# Side-chain substitutions in a nanobody designed against a Phytophthora DUF6818 protein

The target is a DUF6818 domain-containing protein from Phytophthora, and the sequence used here may be a single domain of it.

Target sequence: MARERGWSAPETLYMLGPVKQILPFGSNQWNAVQLQYNTGLPNGFSTRDAESIKRKFYALKNTRKPTGDPS

The site is a largely helical surface with adjoining loops, where glutamines and asparagines surround exposed leucine and alanine side chains. The binder is a 123-residue nanobody that meets it with framework residues and all three complementarity-determining regions (CDRs).

Starting nanobody: QVQLQESGGGLVQAGGSLRLSCAASGRDFNLYLMGWFRQAPGKEREFVTAINWSSGITNYADSVKGRFTISRDNAKNTAYLQMNSLKPEDTAVYYCAGINYRSGSSGRYSNYWGQGTQVTVSS

Numbering runs sequentially along each chain and follows no antibody scheme. All substitutions are in the nanobody, and the target's residues are labelled as such. Each mutant is made from and compared with the baseline, the best design up to that point. All structures and binding effects are computational estimates that only experiments could confirm.

## Arg108→Lys and Asn111→Asp

This CDR3 mutant is predicted to bind far worse than the starting design. Originally, Arg108 rests against target Leu23 and Asn111 against target Ala32. Lysine keeps the positive charge but lacks arginine's flat guanidinium group, while aspartate adds a negative charge with little change in shape. The mutant has no reliable pose, so the loss cannot be traced to either side chain.

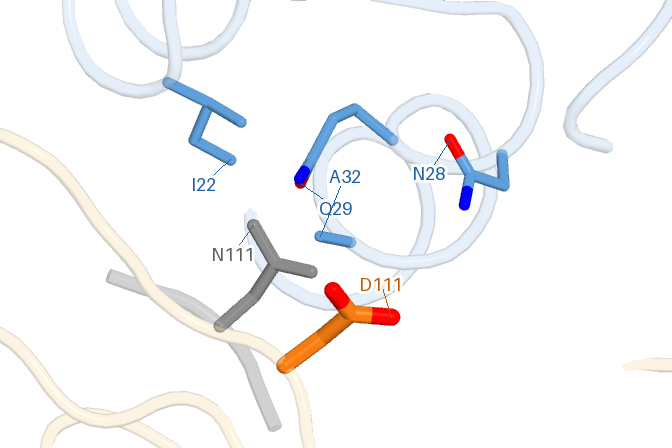
Asn111→Asp near target Ile22, Asn28, Gln29 and Ala32, with the old side chain gray, the new one orange and target residues blue. Only one of the repeated predictions is pictured each time, with dashes for its possible hydrogen bonds; the text follows the consensus of the predictions, so the two can differ.

## Ile99→Thr and Asn111→Arg

Together, these substitutions are expected to reduce affinity. Ile99 in CDR3 covers target Ala32 and Leu35, a nonpolar patch that the smaller, polar threonine may suit less well. Arginine also brings a long, charged chain to the spot where Asn111 meets target Ala32. Neither explanation can be checked, because the mutant's placement is uncertain.

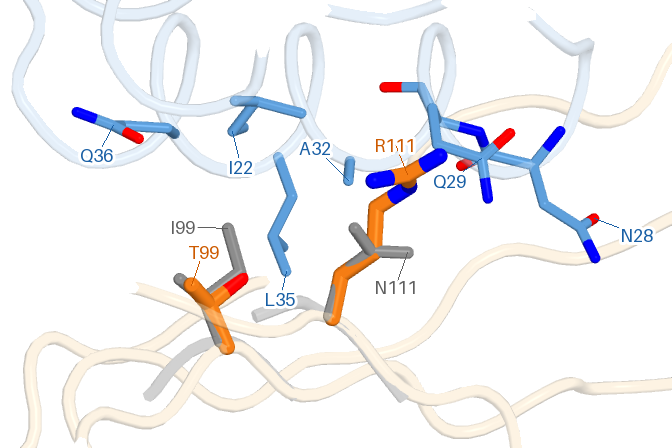
Ile99→Thr and Asn111→Arg overlaid on the baseline pose, near target Gln29, Ala32 and Leu35.

## Ala97→Phe and Tyr109→Leu

The mutant is a poorer predicted binder, and the starting design remains the baseline. Ala97, at the base of CDR3, only grazes target Leu35, and a phenyl ring may not fit there. Tyr109 lies against target Gln21 and Gln36 and forms a backbone-to-backbone hydrogen bond with the former. Leucine could keep that bond in principle, but no dependable pose shows whether it does.

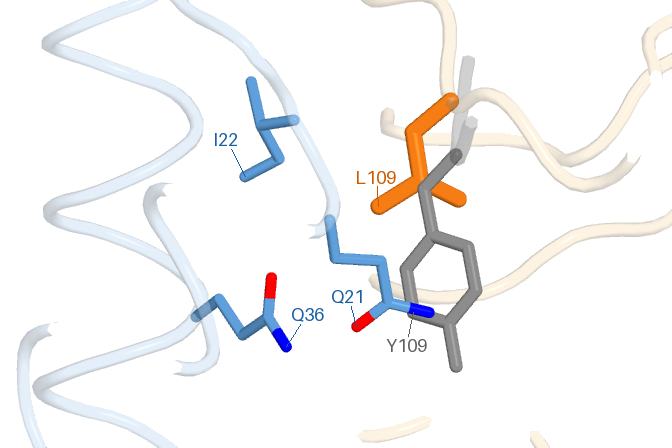
Tyr109→Leu beside target Gln21, Ile22 and Gln36.

## Asn52→Arg and Asn111→Asp

Computed binding goes up with this pair, which becomes the baseline. Asp111 retains the contact with target Ala32 and now also touches and hydrogen-bonds to target Gln29, whose amide is a natural donor for a carboxylate. In CDR2, Asn52 brushed target Thr39, and Arg52 reaches target Gly40 as well, though both contacts are light. An unfavorable approach between framework Glu44 and target Glu51 also disappears.

The new hydrogen bond is a plausible source of the gain, although neither substitution is tested alone. Since Asp111 also appears in the first mutant, the loss there probably depends on Lys108 or on that particular combination.

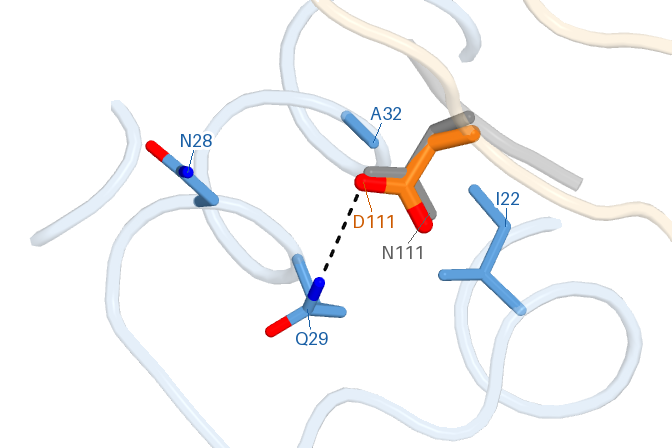
Asn111→Asp among target Ile22, Asn28, Gln29 and Ala32.

## Gly107→His and Asp111→Tyr

These two CDR3 substitutions are expected to hurt binding severely. Gly107 sits just within reach of target Gln21, and histidine adds bulk while restricting the loop's backbone. Tyrosine replaces the compact carboxylate bonded to target Gln29 with a large ring. Either could disturb the fit, and no credible complex emerges to distinguish them.

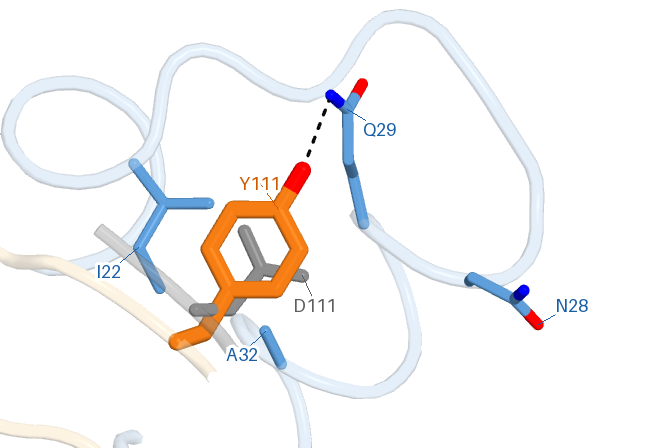
Asp111→Tyr near target Asn28, Gln29 and Ala32.

## Asn59→His and Asp111→Gln

Predicted affinity falls steeply for this mutant. Asn59 in CDR2 hydrogen-bonds to the backbone of target Asn38, and a rigid imidazole may not reproduce the amide's geometry. Glutamine at 111 can still form hydrogen bonds, but it is neutral and longer than the aspartate facing target Gln29. Two polar contacts are thus at risk, and the pose is too uncertain to reveal their fate.

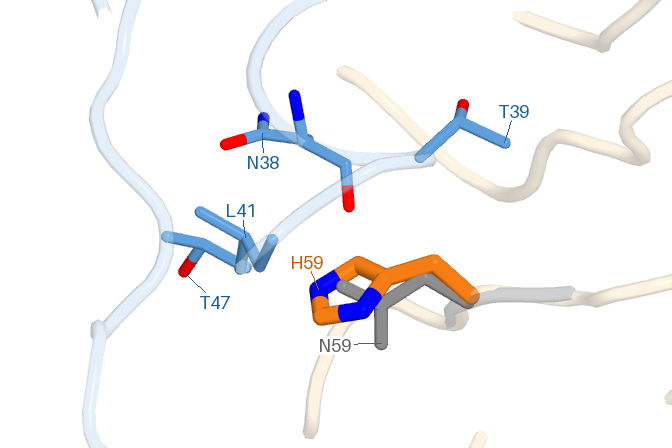
Asn59→His superposed on the baseline pose, near target Asn38, Thr39, Leu41 and Thr47.

## Tyr32→Asp and Arg108→Lys

The result is a much poorer predicted binder. Tyr32 in CDR1 lays its ring against target Gln36, a surface that a short carboxylate is unlikely to cover. Lysine again replaces the arginine contacting target Leu23, and again no reliable pose is found. Two large losses make Lys108 suspect, but each includes a second substitution.

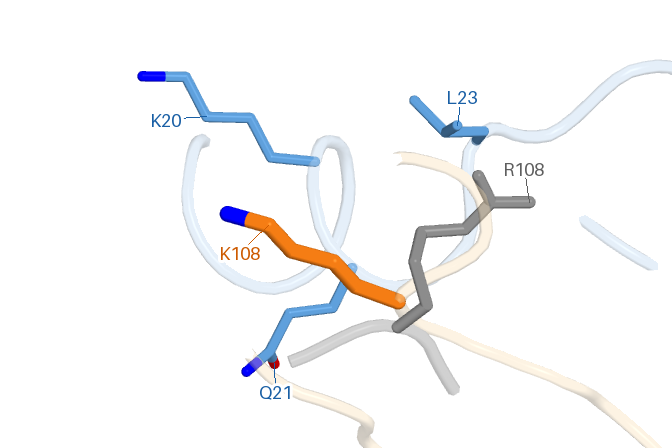
Arg108→Lys placed on the baseline pose, beside target Lys20, Gln21 and Leu23.

## Ile57→Ser and Asp111→Thr

Computed binding drops sharply with this combination. Ile57 in CDR2 makes only glancing contact with target Thr39, so serine gives up little direct interaction. Threonine at 111 is uncharged and branched near the backbone, and may not reach target Gln29 as aspartate does. This remains an inference, as the mutant cannot be positioned with confidence.

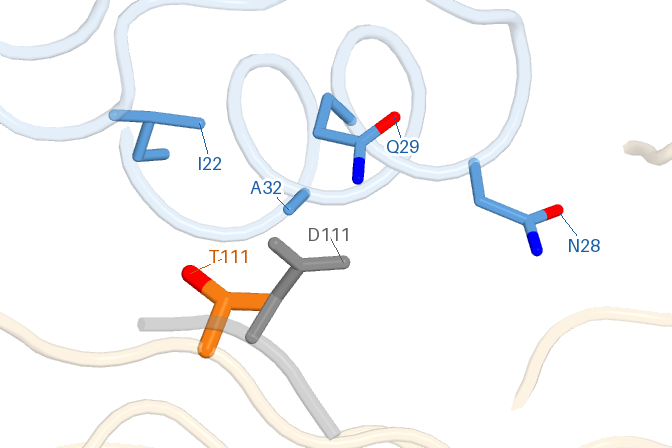
Asp111→Thr near target Ile22, Gln29 and Ala32.

## Ile99→His and Tyr109→Phe

This pair is expected to reduce affinity greatly. Histidine puts a polar ring where Ile99 covers target Ala32 and Leu35. In the current baseline, Tyr109 touches target Gln21 and Gln36 and makes a second hydrogen bond to target Gln21 besides the backbone one; phenylalanine keeps the ring but has no hydroxyl. The pose is unresolved, although this second loss with a polar residue at 99 suggests that the patch prefers a hydrocarbon.

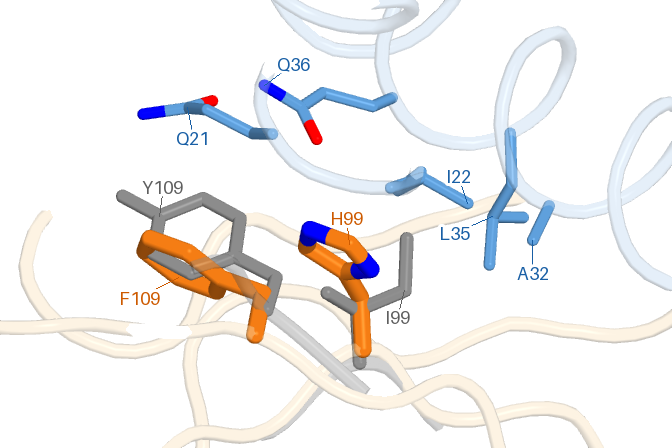
Ile99→His and Tyr109→Phe overlaid on the baseline pose, with target Gln21, Ala32, Leu35 and Gln36.

## Ile57→Asn and Asp111→Val

The mutant is predicted to bind far worse and has no trustworthy pose. Asparagine makes position 57 polar at its marginal contact with target Thr39. Valine could still lie against target Ala32, but its side chain cannot hydrogen-bond to target Gln29. All four replacements of Asp111 accompany large losses, which points to the aspartate without isolating its contribution.

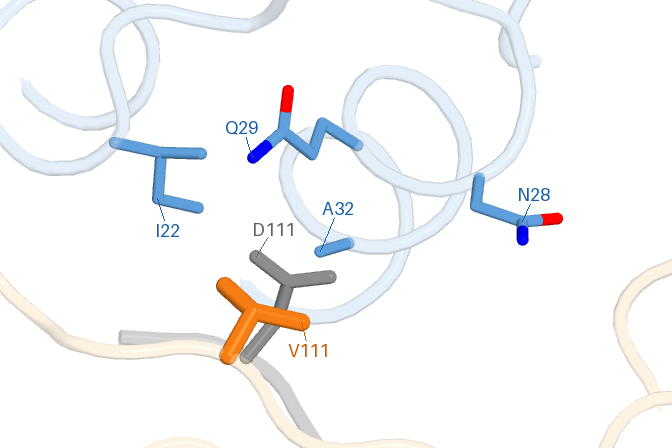
Asp111→Val facing target Asn28, Gln29 and Ala32.

## Arg52→Asn and Ala97→Leu

Restoring Asn52 while enlarging Ala97 is expected to hurt considerably. The reversion removes the arginine that skims target Thr39 and Gly40. Leucine at 97, like phenylalanine earlier, may crowd the space beside target Leu35. The starting design accommodates Asn52, so added bulk is a plausible cause, but the mutant yields no firm pose to confirm it.

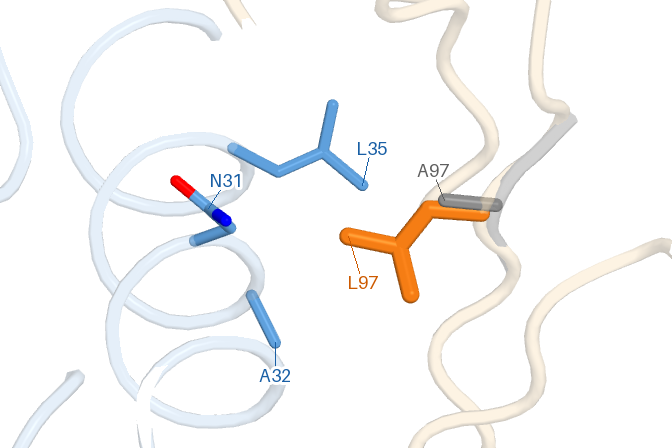
Ala97→Leu superposed on the baseline pose, near target Asn31, Ala32 and Leu35.

## Asn59→Gln and Ser103→Pro

This mutant is a better predicted binder and is carried forward as the baseline. Gln59 preserves the hydrogen bond to the backbone of target Asn38 and, being one methylene longer, also packs against that residue and target Thr47. Neither serine nor proline at 103 has a persistent target contact, so any effect there is probably indirect, perhaps through stiffening of CDR3.

Elsewhere, Arg52 settles against target Thr39 and hydrogen-bonds to its backbone. Tyr109 loses its second hydrogen bond to target Gln21 and its contact with target Gln36. The gain may therefore reflect a shift toward CDR2 contacts, and it belongs to the pair of substitutions.

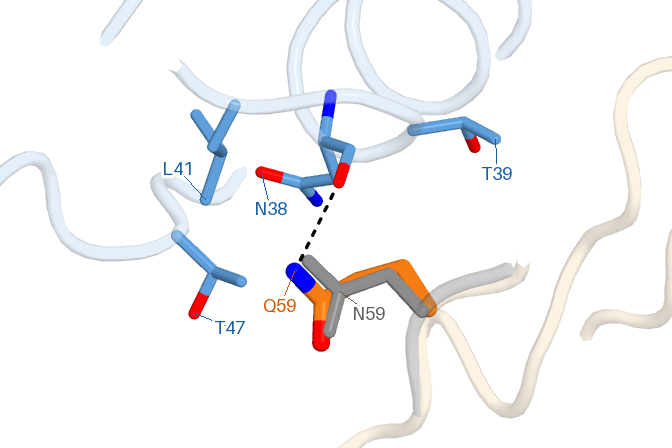
Asn59→Gln beside target Asn38, Thr39, Leu41 and Thr47.

## Ile57→Thr and Gly107→Val

Computed binding goes down by a wide margin. Ile57 only skirts target Thr39 and Gly40, and Gly107 has no lasting contact in this baseline, so direct contacts do not explain the loss. Valine may deny CDR3 a backbone shape available to glycine, or Ile57 may support CDR2. The mutant's orientation on the target is undetermined.

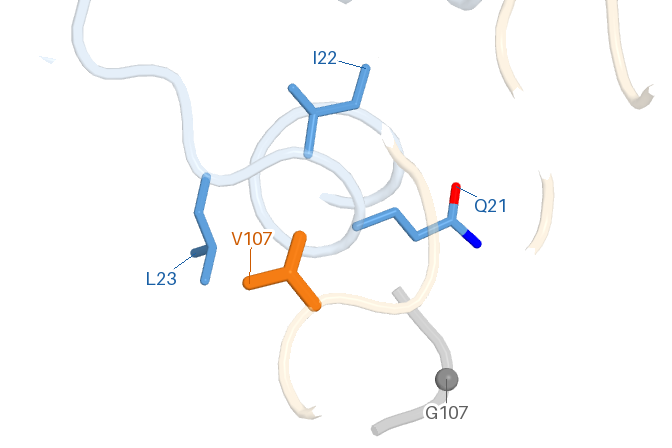
Gly107→Val laid onto the baseline pose, near target Gln21, Ile22 and Leu23.

## Arg52→Ser and Ser55→Gly

A large loss of affinity is predicted for this CDR2 mutant. Serine is probably too short to replace Arg52, which lies against target Thr39 and bonds to its backbone. Ser55 has no regular partner on the target, but glycine could loosen the loop. Without a dependable pose, the two effects remain entangled.

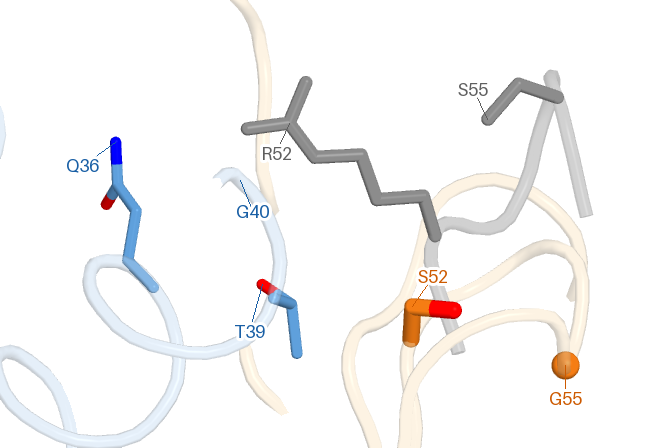
Arg52→Ser and Ser55→Gly near target Gln36, Thr39 and Gly40.

## Gly35→His and Tyr109→Trp

With these substitutions, the nanobody is predicted to bind much worse. Gly35 in CDR1 lies at the edge of contact with target Leu35, and histidine may fill space that the leucine needs. Tryptophan enlarges position 109, which could strain its packing and backbone hydrogen bond with target Gln21. Crowding at either site is conceivable, but no convincing complex is obtained.

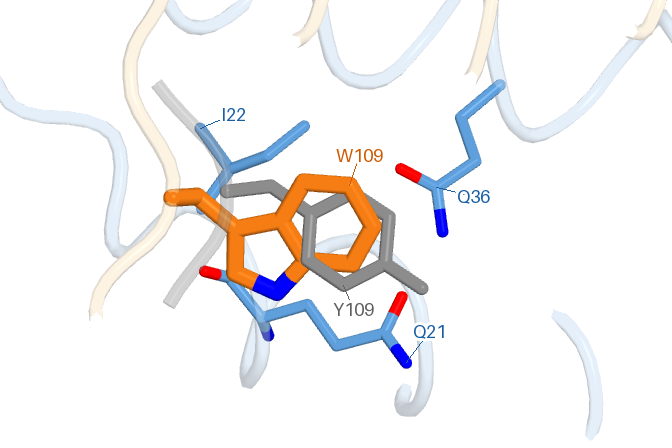
Tyr109→Trp overlaid on the baseline pose, beside target Gln21, Ile22 and Gln36.

## Ser55→Asp and Tyr109→Leu

This pair is expected to enhance affinity and becomes the baseline. Leu109 keeps both the packing and the backbone-to-backbone hydrogen bond with target Gln21, so neither requires an aromatic ring. Asp55, like the serine before it, makes no sustained target contact.

Two hydrogen bonds to target Gln21 appear nearby, one from the Gly107 backbone and one from Arg108 to the target's backbone. Framework Phe47 regains contact with target Gln34, while Arg52 loses its hydrogen bond and packing with target Thr39. The smaller leucine may let CDR3 settle closer, although Asp55 could also contribute. Leucine's presence here suggests that Phe97 was the liability in the earlier Tyr109→Leu mutant.

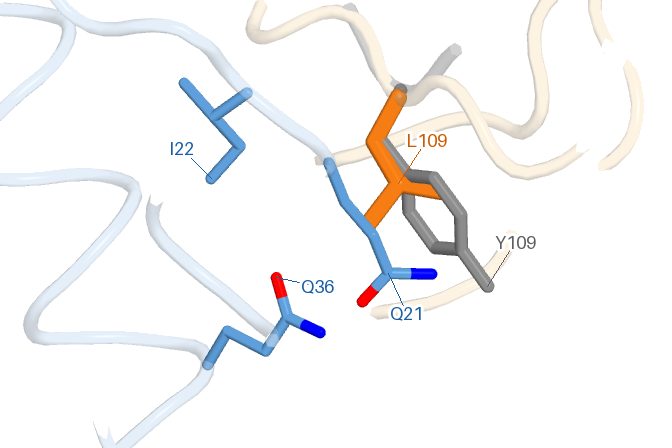
Tyr109→Leu with target Gln21, Ile22 and Gln36.

## The resulting design

The best design carries Asn52→Arg, Ser55→Asp, Asn59→Gln, Ser103→Pro, Tyr109→Leu and Asn111→Asp. It is predicted to bind far better than the starting nanobody, and its interface is modelled with confidence.

Final nanobody: QVQLQESGGGLVQAGGSLRLSCAASGRDFNLYLMGWFRQAPGKEREFVTAIRWSDGITQYADSVKGRFTISRDNAKNTAYLQMNSLKPEDTAVYYCAGINYRPGSSGRLSDYWGQGTQVTVSS

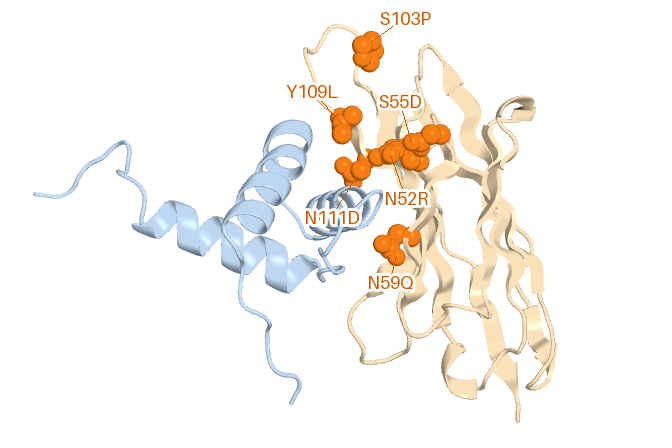
The whole final complex, with the target pale blue, the nanobody pale orange and side chains that differ from the start as orange spheres.

## What the predictions favor on this target

The predictions favor a hydrophobic cover over target Leu35, supplied by nanobody Leu33, Phe37, Phe47, Ala50 and Ile99. Aromatic side chains flank it, with Tyr32 on target Gln36 and Trp113 on target Asn28 and Asn31.

Hydrogen bonds secure the edges. The favored residues are aspartate at 111 for target Gln29 and glutamine at 59 for the backbone of target Asn38. Gly107, Arg108 and Leu109 together hold target Gln21, largely through backbone atoms, and the arginine also covers target Leu23. Arg52, Asp55 and Pro103 arrive in favorable pairs but have no firm contacts in the final complex.

The predictions argue against bulk at nanobody positions 35, 97 and 107, polar residues at 57 and 99, lysine at 108, and replacing Asp111. Because every mutant changes two residues, these cautions rest on recurring patterns and chemical inference, and the one at 35 rests on a single mutant.